# Designing a minibinder against a VapC family toxin

The surface this binder covers is rich in glutamates, spread over helices, a loop and short strands, with a hydrophobic patch of leucines and isoleucines among them. It belongs to a type II toxin-antitoxin system VapC family toxin from the TACK group.

Target sequence: MRILIDTDKLISIEKGEEELPEDECFVSIITVYEFIRGRKDFLKAKKLIEEIAVSLDVDNKVIAKATEIWRTLKKEGQLIDDRDLLIGATAIVYDLHLYTGNKEHFERLQPFGLKLYTPIASQLKPEDENKTSTSTL

Starting 64-residue binder: QSILERLGTREERKKYRRLIRKALKGEITYEELIKEFKEEFPGFGFDPSIYSNLKALYEFVRNR

Modelled complex:
Amino acid sequence: MRILIDTDKLISIEKGEEELPEDECFVSIITVYEFIRGRKDFLKAKKLIEEIAVSLDVDNKVIAKATEIWRTLKKEGQLIDDRDLLIGATAIVYDLHLYTGNKEHFERLQPFGLKLYTPIASQLKPEDENKTSTSTL
Amino acid sequence: QSILERLGTREERKKYRRLIRKALKGEITYEELIKEFKEEFPGFGFDPSIYSNLKALYEFVRNR
Repeated sequence: MRILIDTDKLISIEKGEEELPEDECFVSIITVYEFIRGRKDFLKAKKLIEEIAVSLDVDNKVIAKATEIWRTLKKEGQLIDDRDLLIGATAIVYDLHLYTGNKEHFERLQPFGLKLYTPIASQLKPEDENKTSTSTL
Repeated sequence: QSILERLGTREERKKYRRLIRKALKGEITYEELIKEFKEEFPGFGFDPSIYSNLKALYEFVRNR
């Protein structure tokens, strides 16, 4: 499996709160910037990212895909944040599973082919049942 | 150039990621990191740039 790690999960991995996946790991250049911009030691933080994952640019293929999705969502009155759109488009273009704690932010991209990653450790825990477990109806 | 980029196979990168996971979780000292790297990747153990990269990584993790 090929995984695109979003900023919040990259932070959790760096803190040791989440496992670094064994699968091939990627990050958007957007995530690189978001991860390092507030850090005193930002060059060392960038060097850590380079040992964890391959960085992907927001290239012309990603821009074209993001633009197609943006135009569809605009017609439907369902626009999302540009950063979420660009990260989601990156995952779609490169056929990556997005690893994020903000799954609701990306729901509108799933019809366009966005795939989400769930780690094996989380699959063994019952916590994902919150979505429907309380509404028995 | 990162160590990750210098590893040519999926299996080598997988071994390297397991080692990095130990460092991120605080399960390994710098000396242990170097020892395990040399054992897993004996062909790389003489390159000074490897030690520079591993040192920078370890210092970041330790000082976070």

All structures and binding changes here are computed, and none is confirmed by measurement. Each trial mutates the running best, initially the starting binder, and is compared with it.

## The first helix and N-terminal loop

Binder Leu24, in the first helix, rests on target Leu48. Would binding be better or worse after L24F? Neither, it is predicted to be similar, so the running best stands. The ring reaches target Ile13, Leu20 and Ile52 instead, apparently trading one hydrophobic contact for others of equal worth.

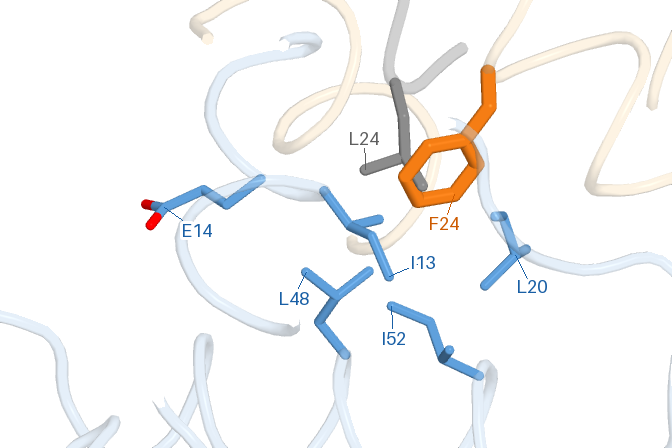
L24F near target Ile13, Leu20, Leu48 and Ile52, with the old side chain gray, the new one orange and target residues blue. The close-ups each come from a single predicted structure, whose polar contacts are dashed; the text counts only contacts that most of the models share.

Binder Tyr16, in the same helix, lies against target Glu51 and hydrogen-bonds to it. How is predicted binding affected by Y16R? Very negatively, and the mutation is dropped. No reliable pose emerges. Although arginine complements glutamate's charge, this site probably needs a ring's broad face.

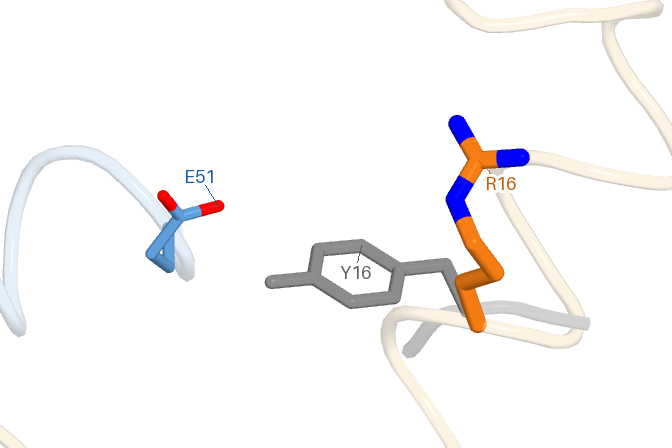
Y16R laid onto the earlier design's pose, beside target Glu51.

Binder Leu4, in the N-terminal loop, touches target Glu51 and Ala53, and its backbone hydrogen-bonds to Glu51. Does L4M push predicted affinity up or down? Down, so leucine stays. The binder's placement becomes uncertain; perhaps flexible methionine steadies the loop less well than branched leucine.

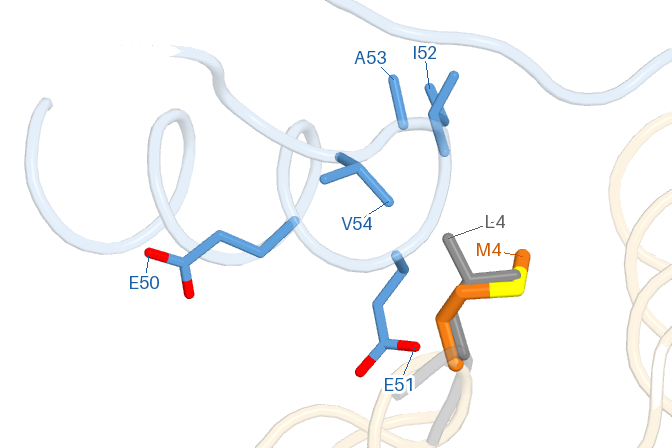
L4M beside target Glu51 and Ala53.

Binder Leu4 and Tyr16 both hold target Glu51, while Asn53, in the third helix, only grazes target Lys47 and Glu51. Would the L4H+Y16K+N53A variant lose grip? Yes, its predicted grip loosens greatly, and it is discarded. There is no dependable pose and no single mutation can be blamed, though positions 4 and 16 have each already proved sensitive.

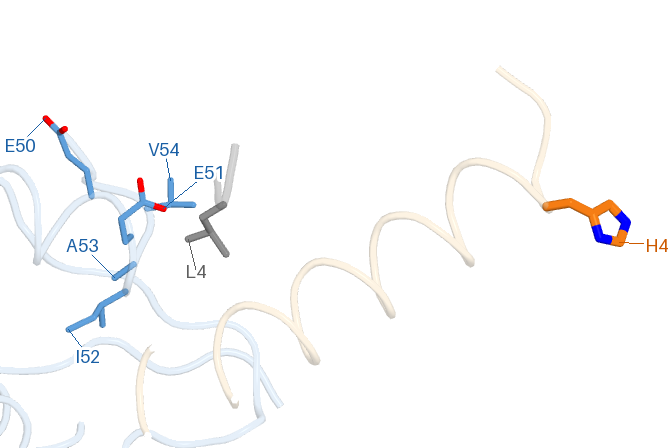
L4H laid onto the earlier design's pose, near target Glu51 and Ala53.

Would binding be better or worse after Y16W, which replaces the tyrosine that leans on and hydrogen-bonds to target Glu51? Far better, by prediction, and this becomes the running best. Tryptophan keeps both interactions and adds a hydrogen bond to the Glu51 backbone. A broad ring carrying a donor seems to suit this glutamate better than a positive charge does.

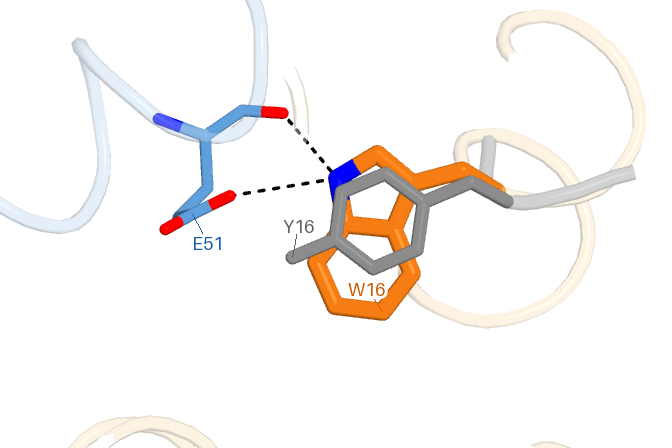
Y16W beside target Glu51.

## The two ends of the binder

Binder Phe60, in the third helix, sits against target Asp41, Lys44, Ala45 and Leu48. How is predicted binding affected by F60L? Negatively, so phenylalanine remains. Leucine reaches only Lys44 and Leu48 of these, and is probably too small to cover the patch.

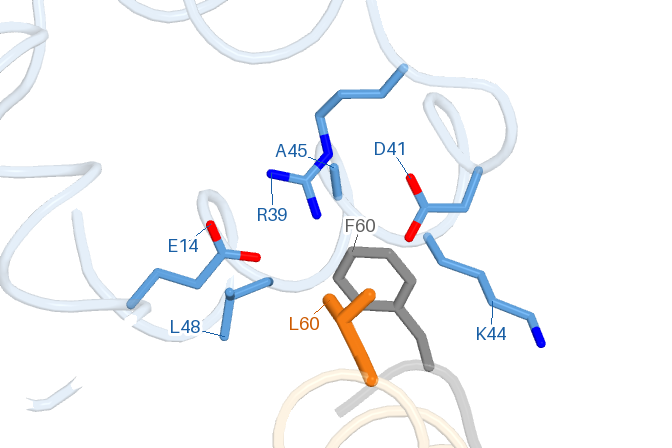
F60L among target Asp41, Lys44, Ala45 and Leu48.

Binder Ser2, in the N-terminal loop, touches target Glu50 and hydrogen-bonds to its backbone. Does S2G move predicted affinity up or down? Sharply down, and serine is kept. Glycine merely brushes target Glu51, and binder Trp16 loses a hydrogen bond to that residue. The serine probably anchors the loop, which glycine would leave more mobile.

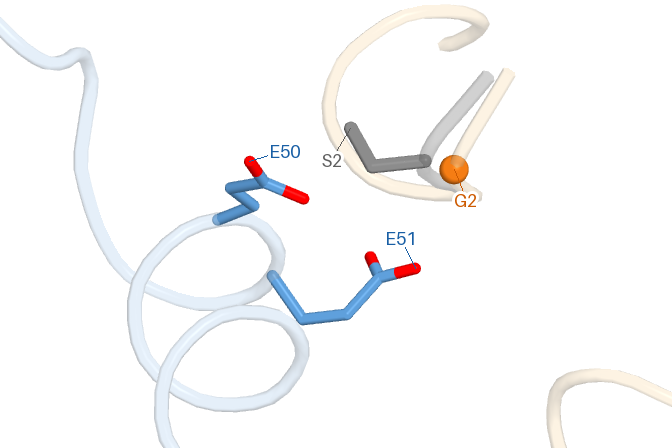
S2G near target Glu50 and Glu51.

Binder Leu57 in the third helix touches target Leu48, Phe60 covers the patch from Asp41 to Leu48, and terminal Arg64 hydrogen-bonds to the backbone of target Glu14. Would L57H+F60V+R64E weaken the hold? Yes, severely in the prediction, so none is carried forward. No trustworthy pose forms. Lost hydrophobic cover and a negative charge near Glu14 are both plausible causes, but the trial cannot separate them.

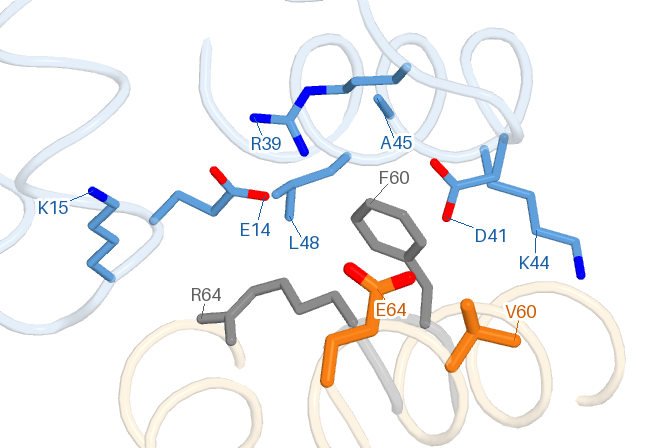
F60V+R64E laid onto the earlier design's pose, near target Glu14, Lys44, Ala45 and Leu48.

## The acidic loop and neighbouring helices

Binder Lys14, in the first helix, lies along target Glu22. Would binding be better or worse after K14D? Far worse, the prediction says, and lysine stays. Aspartate hardly reaches Glu22, and binder Arg10 and Arg17 also lose contacts. A short, negative side chain is probably unwelcome facing this acidic stretch.

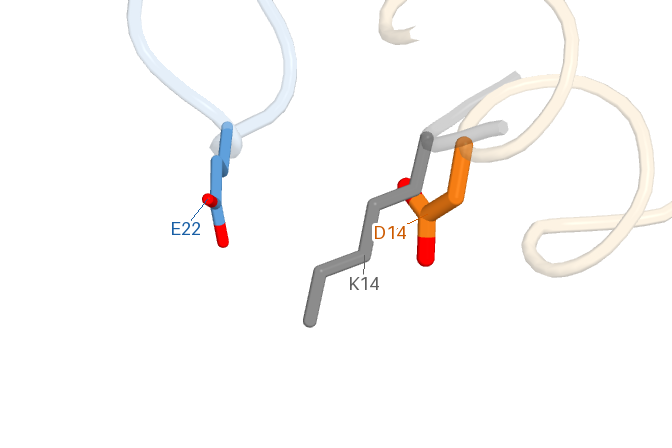
K14D beside target Glu22.

How is predicted binding affected by F60R, which removes the ring covering target Asp41, Lys44, Ala45 and Leu48? Negatively, leaving the running best unchanged. Arginine forms salt bridges with target Glu14 and Asp41, but comes close to the like charge of target Arg39 and loses Lys44. The bridges apparently cannot repay that repulsion and the missing ring.

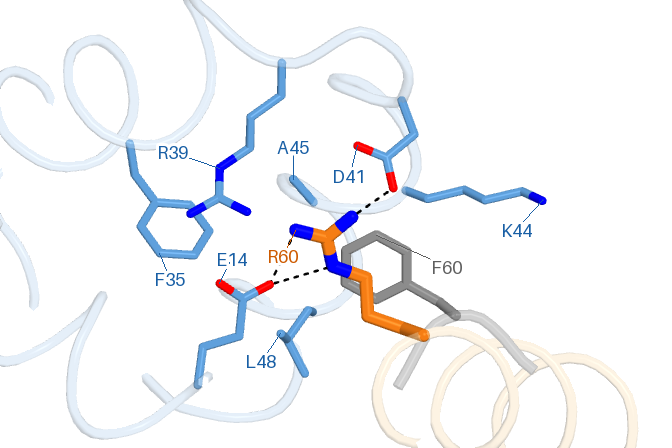
F60R among target Glu14, Arg39, Asp41 and Leu48.

Binder Arg21, in the first helix, makes salt bridges with target Glu19 and Glu22 and hydrogen-bonds to the backbone of target Leu20. Does R21N send predicted affinity up or down? Up, giving a new running best. Asparagine gives up both bridges, keeps the backbone bond and hydrogen-bonds to Glu19. The contacts alone do not explain the gain, though a short side chain may cost less to hold still.

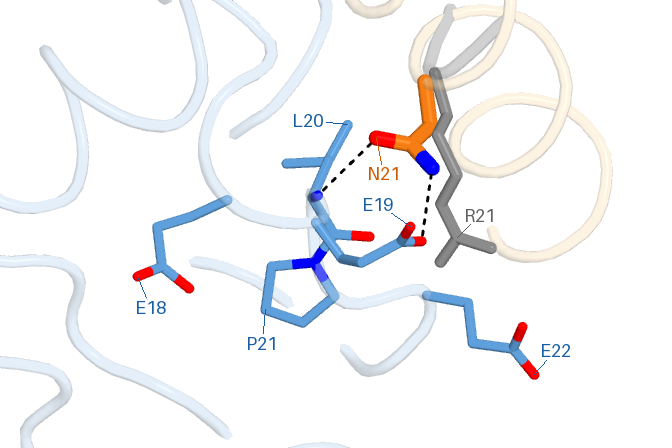
R21N beside target Glu19, Leu20 and Glu22.

Binder Ile20, in the first helix, touches target Leu20, Glu51 and Ile52. Binder Glu27, in a loop, has no lasting contact, and Phe60 now rests on target Lys44, Ala45 and Leu48. Would I20L+E27R+F60Y lose grip? No, its predicted grip tightens, and all three enter the running best. Leucine keeps the same partners, arginine forms a salt bridge with target Glu19, and tyrosine retains the ring's packing while hydrogen-bonding to target Glu14 and Arg39. Any of these could contribute.

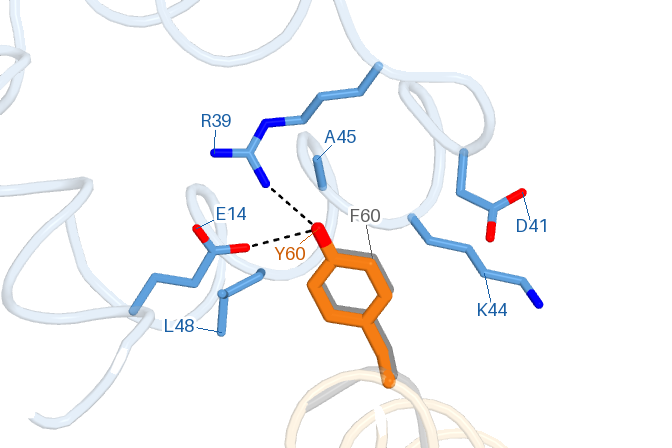
F60Y among target Glu14, Arg39, Lys44, Ala45 and Leu48.

Would binding be better or worse after R27L, which replaces the binder arginine paired with target Glu19? Neither, it is expected to be similar, and arginine stays. Leucine makes no lasting contact, so the salt bridge seems dispensable. The previous gain may therefore owe more to I20L, F60Y or simply removing Glu27's negative charge.

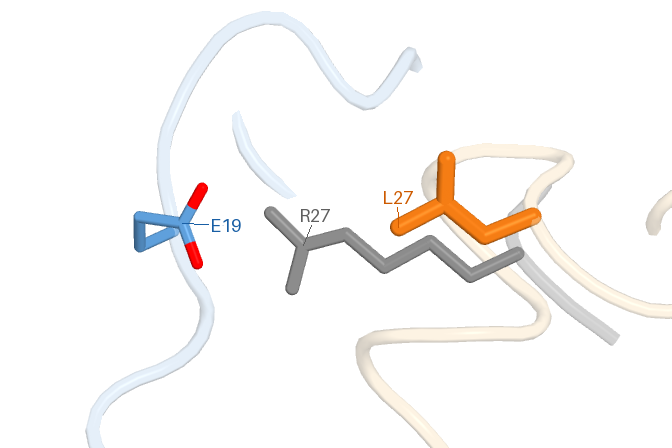
R27L near target Glu19.

## The middle of the interface

Binder Leu20 nestles against target Leu20, Glu51 and Ile52. How is predicted binding affected by L20Y? Very negatively, so leucine is retained. Tyrosine adds packing and a backbone hydrogen bond with target Leu48, but binder Arg17 loses its bond to the target Asp23 backbone and binder Leu24 changes partners. The larger ring probably unsettles its neighbours.

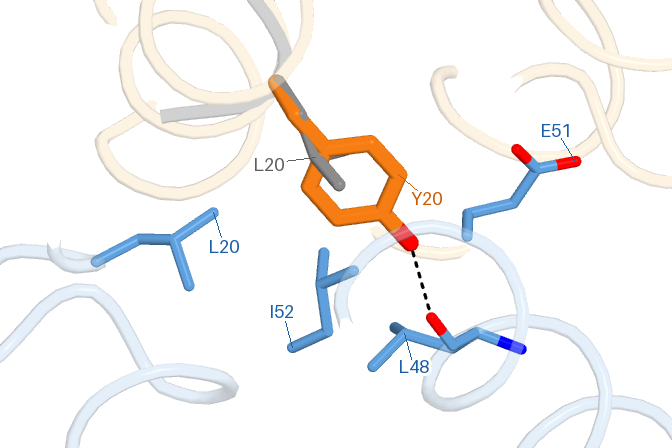
L20Y among target Leu20, Leu48, Glu51 and Ile52.

Binder Asn21 hydrogen-bonds to target Glu19 and the backbone of target Leu20. Does N21F shift predicted affinity up or down? Far down, and it is set aside. Phenylalanine touches target Ile13, Gly16, Glu19 and Leu20 but makes neither bond, and binder Arg17 loses several contacts. The position likely needs a donor for the target backbone, which both arginine and asparagine supply.

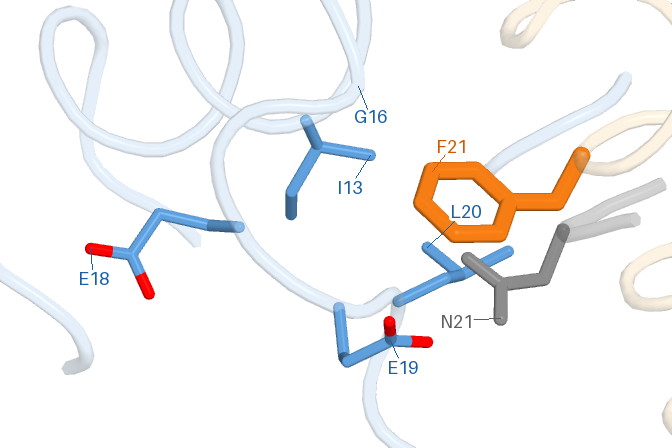
N21F beside target Ile13, Gly16, Glu19 and Leu20.

Binder Lys14 still lies against target Glu22. Would the K14R variant lose grip? No, its predicted grip stays about the same, and the running best holds. Arginine makes the same contact, suggesting that either long, positive side chain serves where aspartate does not.

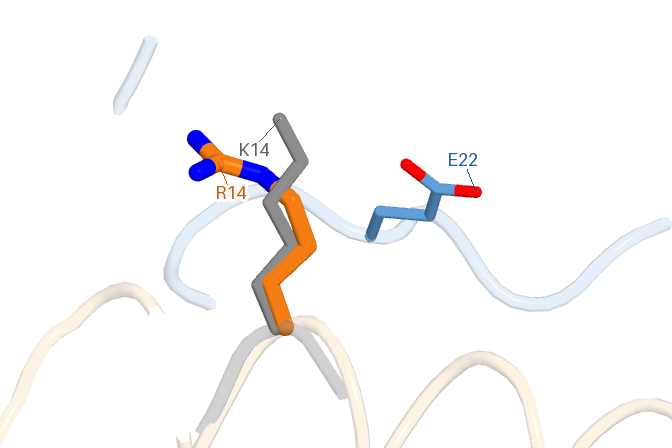
K14R beside target Glu22.

## The outer loops and the hydrophobic patch

Binder Arg6, in the N-terminal loop, has no steady partner on the target. Would binding be better or worse after R6Q? Neither, the prediction is similar, and the mutation is not adopted. Glutamine also stays clear, so this charge probably matters little.

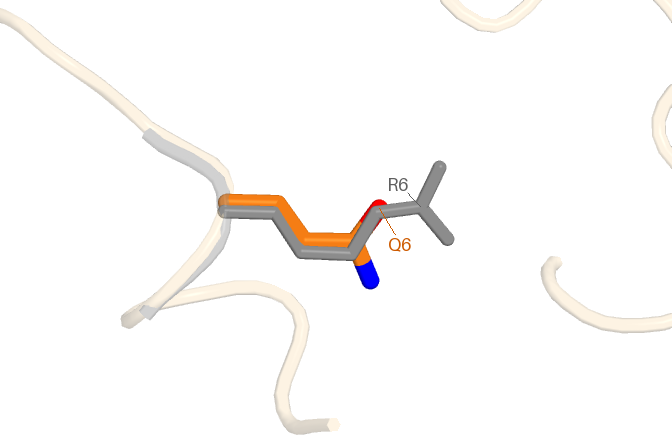
R6Q, with no target residue close enough to draw.

Binder Asp47, in a later loop, likewise makes no sustained contact with the target. How is predicted binding affected by D47T? It isn't, really, and aspartate remains. Threonine finds no partner either, so removing a negative charge away from the interface seems to offer little.

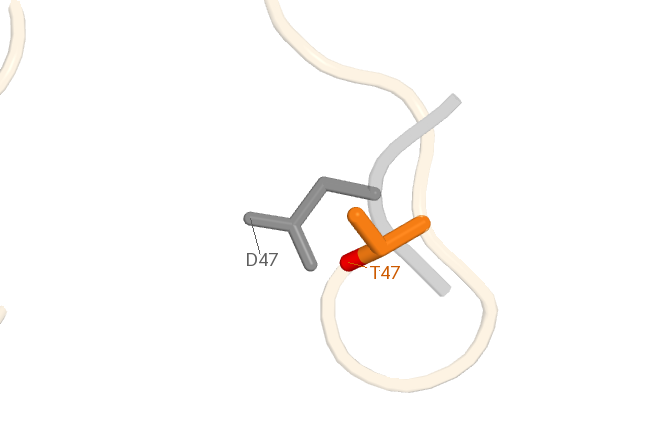
D47T, with no target residue near enough to show.

Binder Leu24 now touches target Glu14 and Leu20. Does L24W push predicted affinity up or down? Steeply down, so it is rejected. Tryptophan reaches target Ile13, Leu20, Leu48 and Ile52, but binder Leu20 loses its contacts with target Glu51 and Ile52. Phenylalanine was tolerated in the starting design; this larger ring probably crowds its neighbour off the patch.

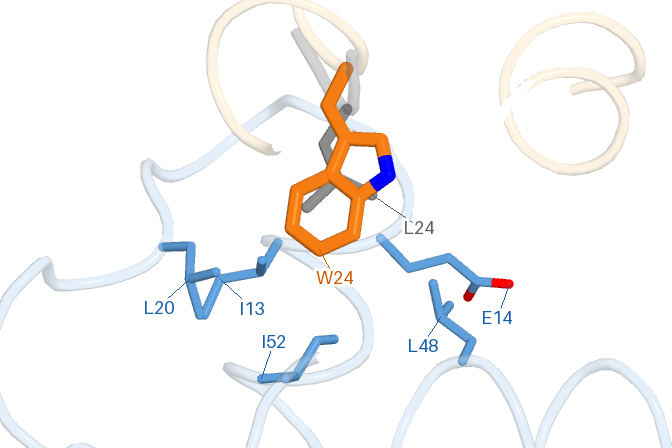
L24W among target Ile13, Leu20, Leu48 and Ile52.

## What this target wants

The best design overall carries Y16W+I20L+R21N+E27R+F60Y. It has a confidently modelled interface and is predicted to bind far better than the start.

Final binder: QSILERLGTREERKKWRRLLNKALKGRITYEELIKEFKEEFPGFGFDPSIYSNLKALYEYVRNR

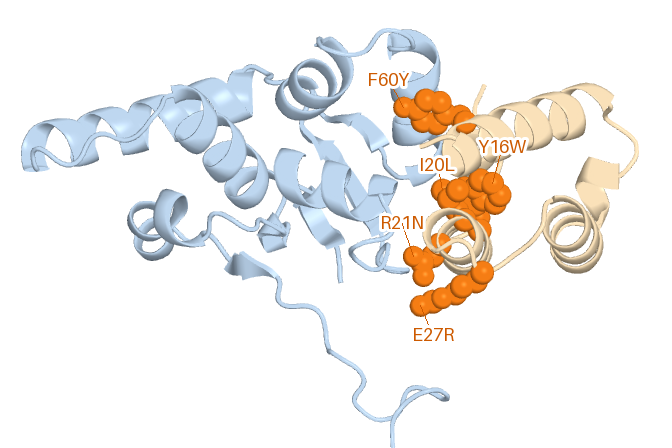
The final complex, with the target pale blue, the binder pale orange and side chains that differ from the start as orange spheres.

Around target Glu50 and Glu51, the predictions favor serine at binder position 2, leucine at 4 and tryptophan at 16, the clearest single gain. On the hydrophobic patch, they favor moderately sized nonpolar side chains such as leucine at binder positions 20 and 24. Position 60 does best with an aromatic ring over target Lys44, Ala45 and Leu48, and tyrosine's hydroxyl may help.

Along the acidic stretch from target Glu19 to Glu24, the predictions favor a small hydrogen-bonding side chain at binder position 21 and lysine or arginine at 14. Binder Arg13, Arg17, Arg18 and Lys25 form modelled salt bridges there, though none is tested by mutation. Positions 6, 27 and 47 tolerate the changes tried.

The predictions disfavor glycine at 2, methionine at 4, a negative charge at 14, and arginine in place of the rings at 16 or 60. They also disfavor tyrosine at 20, phenylalanine at 21 and tryptophan at 24, each of which touches more of the target while costing its neighbours their contacts.